# Nanobody changes against a Gcp-like domain-containing protein

The target is a Gcp-like domain-containing protein from Candidatus Gottesmanbacteria.

Target sequence: MNCKLYFDSSDSFNIIVRLYKQDKLLVEKTKLQKFTSQALLPLINQVCQTAKIKITHISAVEFNTGPGSYTGLKVGAAIANTLGWFLKIPVNGKINIPIEPVYQ

Starting nanobody, numbered sequentially along the chain: QVQLVETGGGLVQPGGSLKLSCAASGSIISFFASGWYRQAPGKQRELVATMISDDSKNSEDSVKGRFTISRDNAKNTVYLQMNSLKPEDTAVYYCNAVLEEDPGVEYWGQGTQVTVSS

A model of the two together, with the target as the first chain:
Amino acid sequence: MNCKLYFDSSDSFNIIVRLYKQDKLLVEKTKLQKFTSQALLPLINQVCQTAKIKITHISAVEFNTGPGSYTGLKVGAAIANTLGWFLKIPVNGKINIPIEPVYQ
Amino acid sequence: QVQLVETGGGLVQPGGSLKLSCAASGSIISFFASGWYRQAPGKQRELVATMISDDSKNSEDSVKGRFTISRDNAKNTVYLQMNSLKPEDTAVYYCNAVLEEDPGVEYWGQGTQVTVSS
């Protein structure tokens, strides 16, 4: 089943998470707050809960690699790459290759 | 400070079983992802089994059907049940984890020796 997680934590004050199933947007949540290292994963979990899809059923991850906020991009890359490695799924179209964000 | 400690290694005969434990200590802990790796003498560290926050389990082909990862969130502990052990499973076994509270950091244990020999 094609289930894609997209997120954008490149902006210091706007976090976007989307879940697509078979290329159709199922759920989008946005959080307007100053980014912290603890903000992104709870929003991802909320999107998965709203869609009634377990995070383990995600078949691909895409995330905004910047340029943008250092903290947001670092945490976003860490979460995306962790999902890619542990679930054996592509991140921004690449499998088993850590994606490096563009900070500045 | 979070520390991961592996226990349950030892000497076992071929065909035997062991259950490894990886306990996290320190502050309040929520696992996002966890895994078991092993390193035999003269070889590179290799992935054995992985698990993410909602019970997804994956095992590598060399141990598929024999090793099972699991966890007990109330005890902040990850397990590796190893059955039908073979001499080629002899290695130091390491656990690692990524925590929900700090997903930018990967924690590693110190390892526990497993030896499968007659």

Every structure and binding outcome here is a computed prediction, and none has been measured.

## F32->L, S53->R and E101->D

This mutant is scored against the starting design, our first baseline, and its predicted binding is worse. F32, in CDR1, lies against a hydrophobic patch formed by target L41, I79, T82 and L83, whereas S53 (CDR2) only grazes target I55 and E101 (CDR3) target Q38. The mutant cannot be placed reliably. Leucine may cover the patch less well, but the other changes could also contribute.

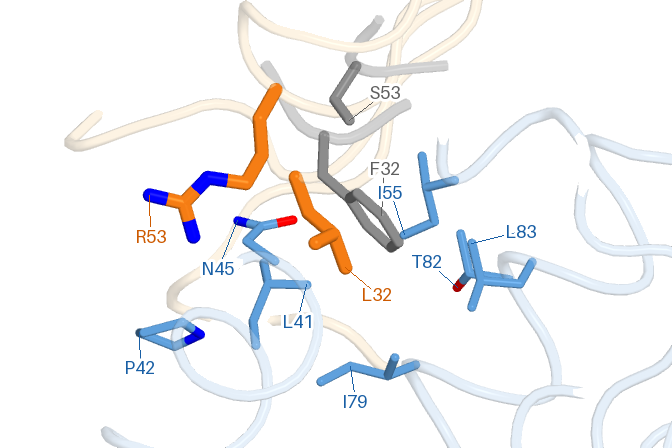
F32->L and S53->R near target L41, N45, I55 and I79, with old side chains gray, new ones orange and target residues blue. Throughout, dashed lines are the polar contacts of just the one model drawn; the discussion ignores those that don't recur across predictions.

## P103->R

Compared with the baseline, P103->R is predicted to reduce affinity. The CDR3 proline rests on target I79, and with arginine no dependable binding mode emerges. A long, charged side chain is probably a poor substitute for a compact ring on this nonpolar surface.

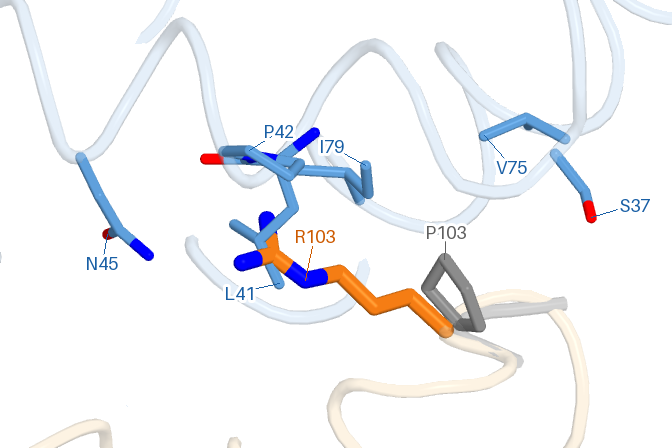
P103->R laid onto the earlier pose, near target L41, V75 and I79.

## T50->V and E106->Q

With T50->V and E106->Q in place, the binder is predicted to outperform the baseline. In CDR2, valine keeps threonine's contact with target F86, replacing a hydroxyl with a methyl that should suit the aromatic ring. In CDR3, Q106 settles against target W85, where glutamate had no consistent partner.

The pose also shifts: binder L47 meets target K88, and binder S53 and N96 hydrogen-bond to target N45 and W85, respectively. Neither change can take sole credit, and both carry forward into the new baseline.

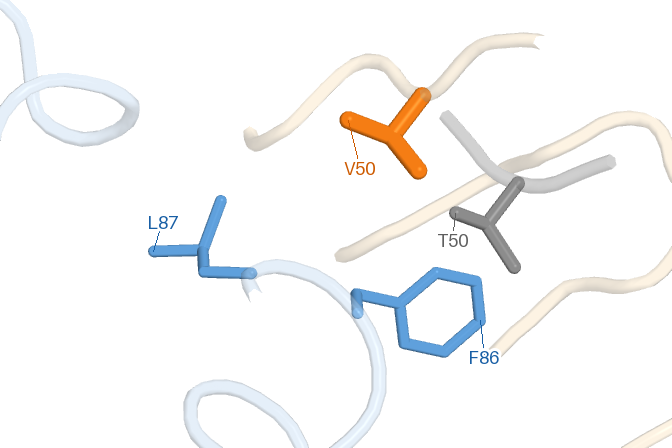
T50->V beside target F86 and L87.

## F32->A and E100->H

F32->A with E100->H makes predicted binding much weaker, and the model finds no convincing placement. Alanine removes the ring covering target L41, I79, T82 and L83, while histidine replaces a CDR3 glutamate that leans on the same L41. The missing ring is the likelier cause, though this pair cannot establish that.

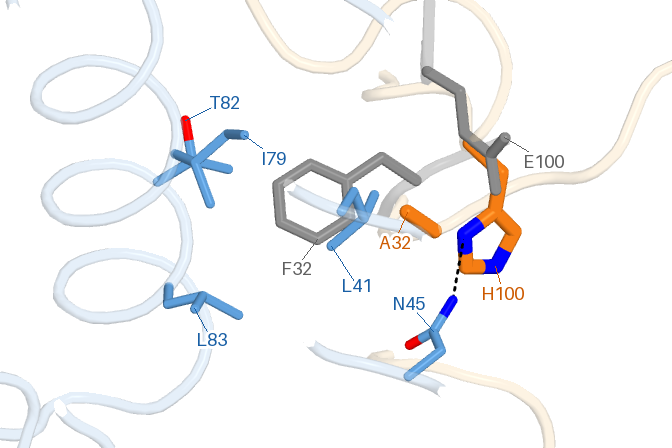
F32->A and E100->H near target L41, I79, T82 and L83.

## P103->S

The P103->S mutant is judged worse than the baseline in predicted binding, and its pose is uncertain. In the shifted baseline, P103 sits against target A78 and its backbone hydrogen-bonds to target T82. Since small serine and large arginine both lose, proline's nonpolar ring or its restraint of the loop probably matters.

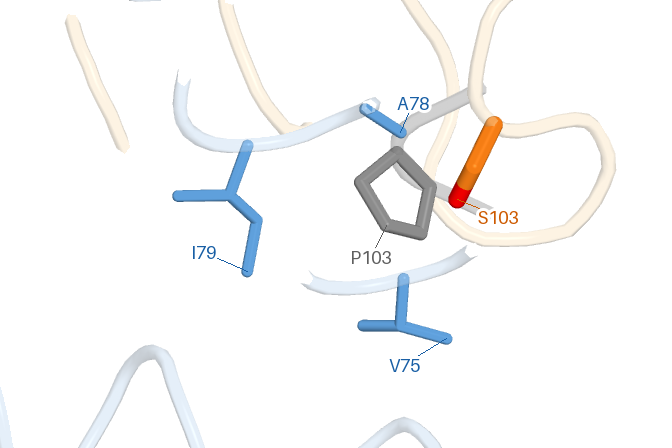
P103->S beside target V75, A78 and I79.

## F32->S

Relative to the baseline, F32->S is expected to reduce affinity sharply. This change stands alone, so it isolates the phenylalanine, and it is enough to leave the complex without a reliable pose. A small hydroxyl side chain presumably cannot cover target L41, I79, T82 and L83 as the ring does.

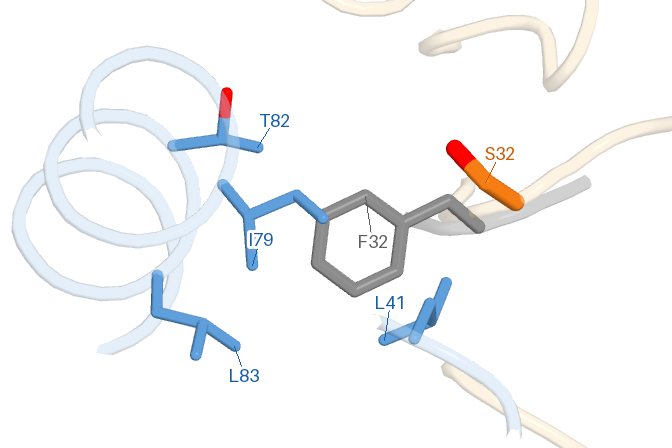
F32->S facing target L41, I79, T82 and L83.

## F32->Q and N96->L

With F32->Q and N96->L, the modelled binder falls far below the baseline. Glutamine brings a polar amide to the hydrophobic patch around target I79. In CDR3, leucine cannot make N96's hydrogen bond to target W85, although it might still touch neighbouring F86. No trustworthy pose remains, and losing F32 could be explanation enough.

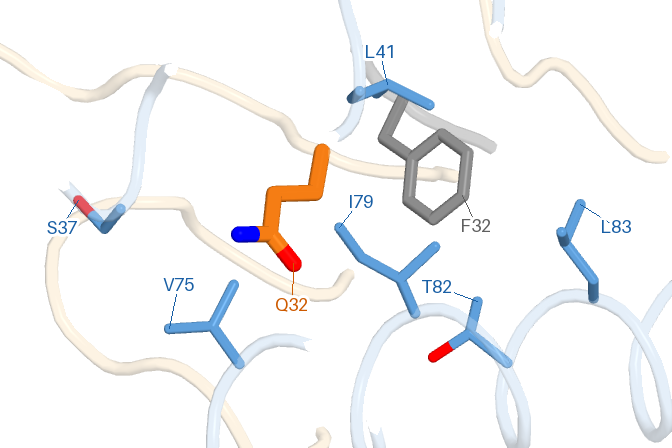
F32->Q near target L41, I79, T82 and L83.

## V50->D, S56->D and E100->M

Together, V50->D, S56->D and E100->M make computed binding much weaker. In the baseline, V50 touches target F86, S56 in CDR2 hydrogen-bonds to the side chain and backbone of target T56, and E100 contacts target L41. The mutant has no well-defined placement. Burying a carboxylate against F86 looks costly, but the individual effects cannot be separated.

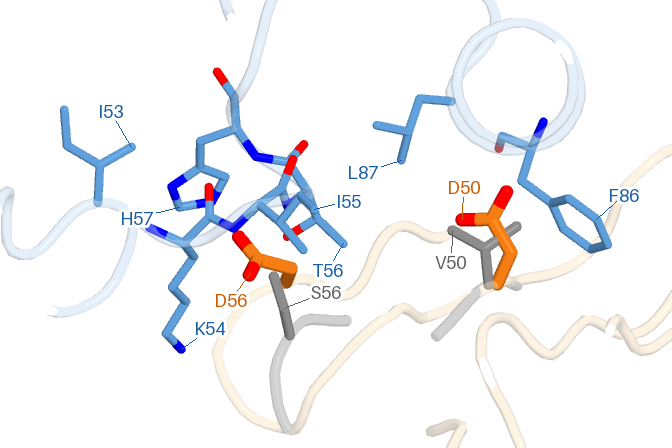
S56->D and V50->D laid onto the earlier pose, near target K54, T56, F86 and L87.

## V50->T and Q106->D

Scored against the baseline, this mutant is predicted to bind far worse, with no secure pose. It returns a hydroxyl to the contact with target F86 and puts a short acid where Q106 meets target W85. The starting design does dock with T50, so aspartate or the combination may be the greater problem.

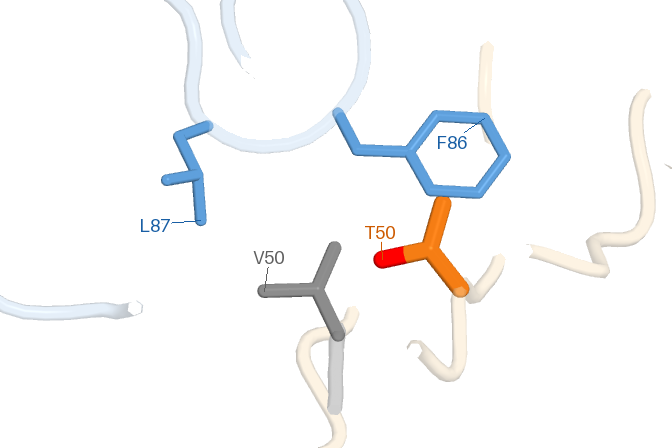
V50->T beside target F86 and L87.

## A33->G

A33->G is predicted to lower affinity relative to the baseline. The alanine methyl in CDR1 presses on target F86, whereas glycine hardly reaches it, and binder S53 also loses its hydrogen bond to target N45. Even this small piece of packing seems useful, though glycine may also loosen the loop.

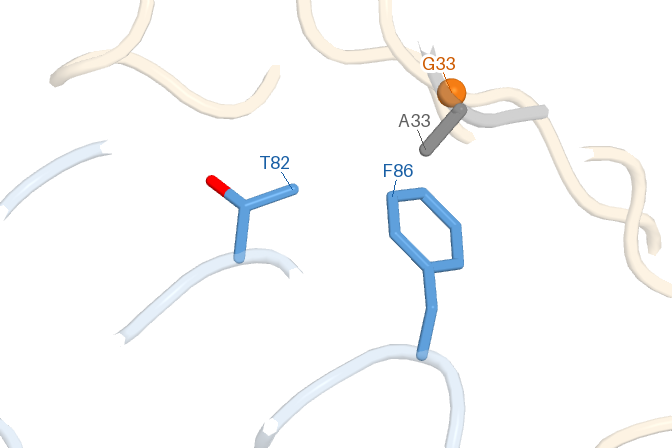
A33->G near target T82 and F86.

## S56->M and N96->I

Carrying S56->M and N96->I, the binder underperforms the baseline in the prediction. Both changes replace polar side chains with hydrophobic ones, where S56 hydrogen-bonds to target T56 and N96 to target W85. The pose becomes uncertain, so we cannot tell whether lost bonds or added bulk are responsible.

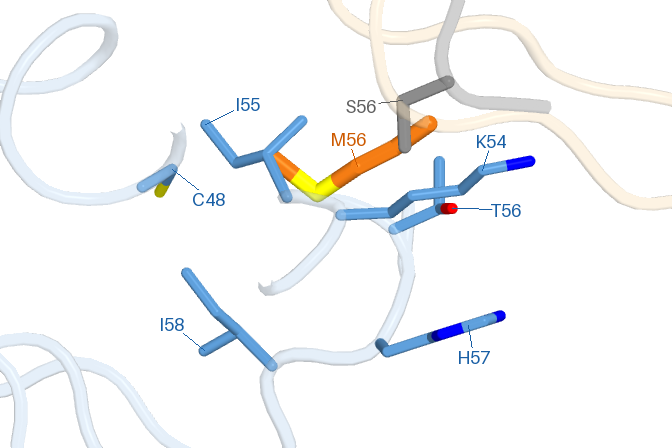
S56->M laid onto the earlier pose, near target K54, I55, T56 and H57.

## A33->E, S34->D and S56->T

These changes make predicted binding much weaker and leave the placement unresolved. Binder A33 sits against target F86 and S34, also in CDR1, just brushes it, so the mutant crowds two acids around an aromatic ring. That looks more disruptive than threonine at binder position 56, which keeps a hydroxyl for target T56, but none is tested alone.

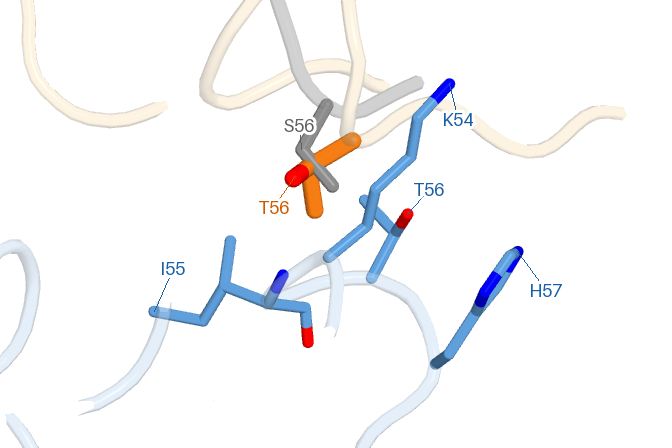
Binder S56->T laid onto the earlier pose, near target K54, I55, T56 and H57.

## S53->F

The S53->F mutant is judged better than the baseline in predicted binding. Serine offers a hydrogen bond to target N45, while phenylalanine spreads across target L41, N45 and I55. The extra buried surface apparently outweighs both that bond and a lost contact between binder I52 and target T56. F53 joins the baseline.

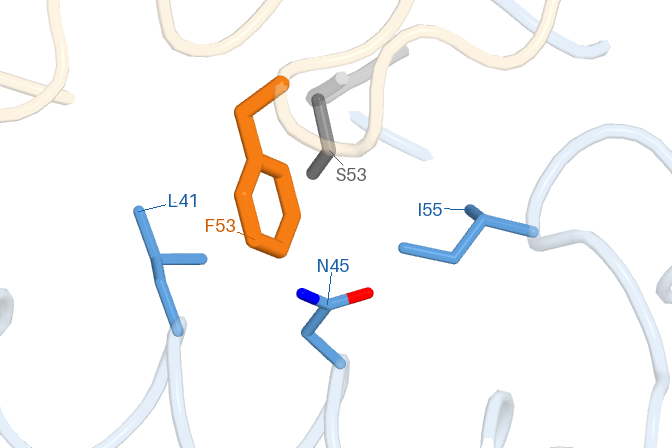
S53->F beside target L41, N45 and I55.

## S34->Y and Q106->E

Compared with the baseline, S34->Y with Q106->E is predicted to cut affinity severely, and no credible pose is found. Tyrosine may be too large where serine only skims target F86. Glutamate restores the starting residue, which lacked glutamine's steady contact with target W85. Either could contribute.

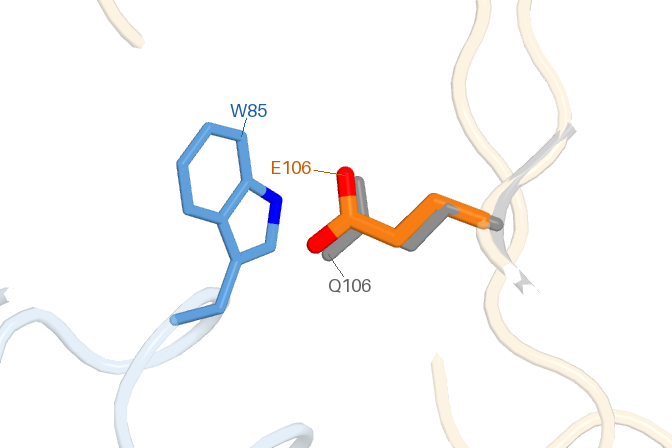
Q106->E laid onto the earlier pose, beside target W85.

## S34->G and I52->V

With S34->G and I52->V in place, the binder is expected to underperform the baseline. Glycine, like serine, makes only marginal contact with target F86. In CDR2, the shorter V52 keeps target I55 but lets go of L87. Binder S56 gains a hydrogen bond to target T56, while framework E60 loses its salt bridge to target K88. Thinner packing or a more flexible CDR1 could explain the decline.

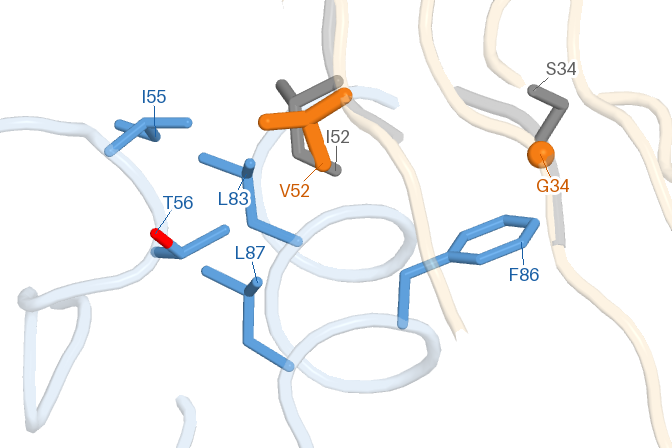
I52->V and S34->G near target I55, F86 and L87.

## S34->T, I52->V and S56->P

S34->T, I52->V and S56->P together make predicted binding much stronger. T34 still only brushes target F86, but V52 now reaches target I55, T56 and L87. Proline gives up serine's contact with target K54 and its hydrogen bond to the target T56 backbone, retaining only a light touch on T56.

The neighbours rearrange. Binder D55 takes over from binder D54 in hydrogen-bonding to the target I55 backbone and also contacts target K54, while F53 extends to target I44. Binder E60's salt bridge is lost again, so it appears dispensable.

Since V52 also appears in the previous mutant, its value seems to depend on context. Proline may set CDR2 in a better-fitting shape, though no mutant isolates it. All three changes enter the baseline.

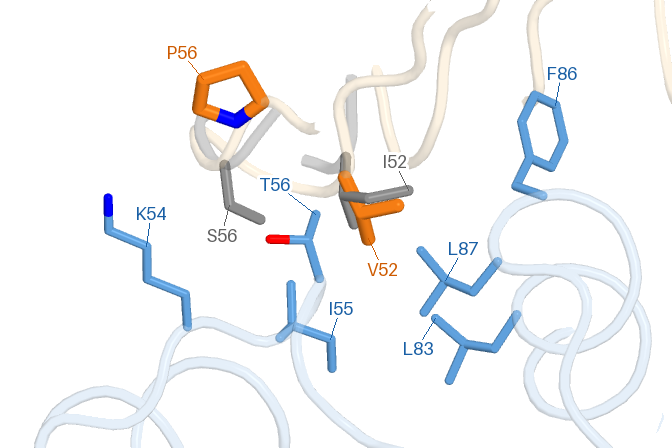
I52->V and S56->P near target K54, I55, T56 and L87.

## F32->T and T34->V

Scored against the new baseline, this mutant has far worse predicted binding. T32 keeps target L41 but loses I79, T82 and L83, while V34 is as peripheral to target F86 as threonine is. Binder V52 loses target T56 and binder P103 loses target I79, and a regained hydrogen bond from binder N96 to target W85 does not compensate. The uncovered hydrophobic patch is the most plausible cause.

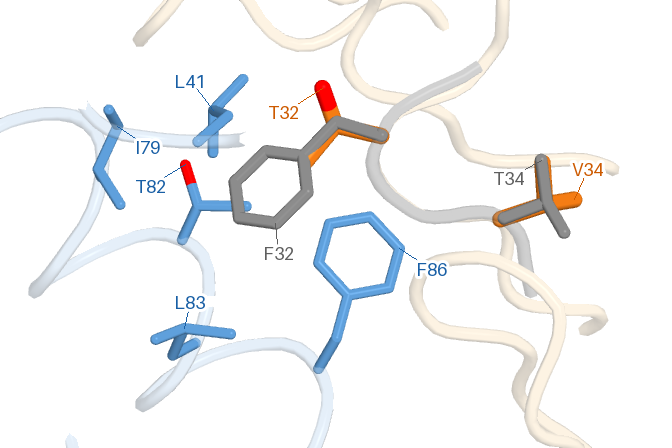
F32->T and T34->V near target L41, I79, T82, L83 and F86.

## What the target wants from a binder

The best design carries S34->T, T50->V, I52->V, S53->F, S56->P and E106->Q. It is predicted to bind far better than the start, with a confidently modelled interface.

Final sequence: QVQLVETGGGLVQPGGSLKLSCAASGSIISFFATGWYRQAPGKQRELVAVMVFDDPKNSEDSVKGRFTISRDNAKNTVYLQMNSLKPEDTAVYYCNAVLEEDPGVQYWGQGTQVTVSS

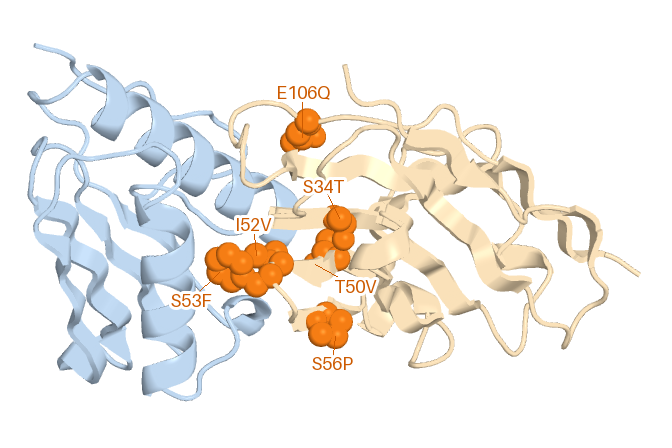
The final complex, with the target pale blue, the binder pale orange and side chains that differ from the start as orange spheres.

The predictions favor nonpolar coverage of the target's helices. Binder F32 covers target L41, I79, T82 and L83, and every mutant replacing it loses. Binder F53 extends that aromatic coverage across target L41, I44, N45 and I55. Proline is preferred at binder position 103, against target A78, I79 and T82.

Around target F86, the predictions favor compact, uncharged binder residues: A33, V50, N96 and V98. Target W85 takes a hydrogen bond from framework Y37 and contact from the binder's neutral Q106. In CDR2, V52 works alongside P56, with binder D55 and K57 hydrogen-bonding to the backbone of target I55 and T56, respectively.

The predictions argue against smaller or polar replacements for binder F32, against glycine at 33, and against serine or arginine at 103. Acids near target F86 or W85 and a bulky residue at binder position 34 also look unfavorable, though that evidence comes only from combined changes.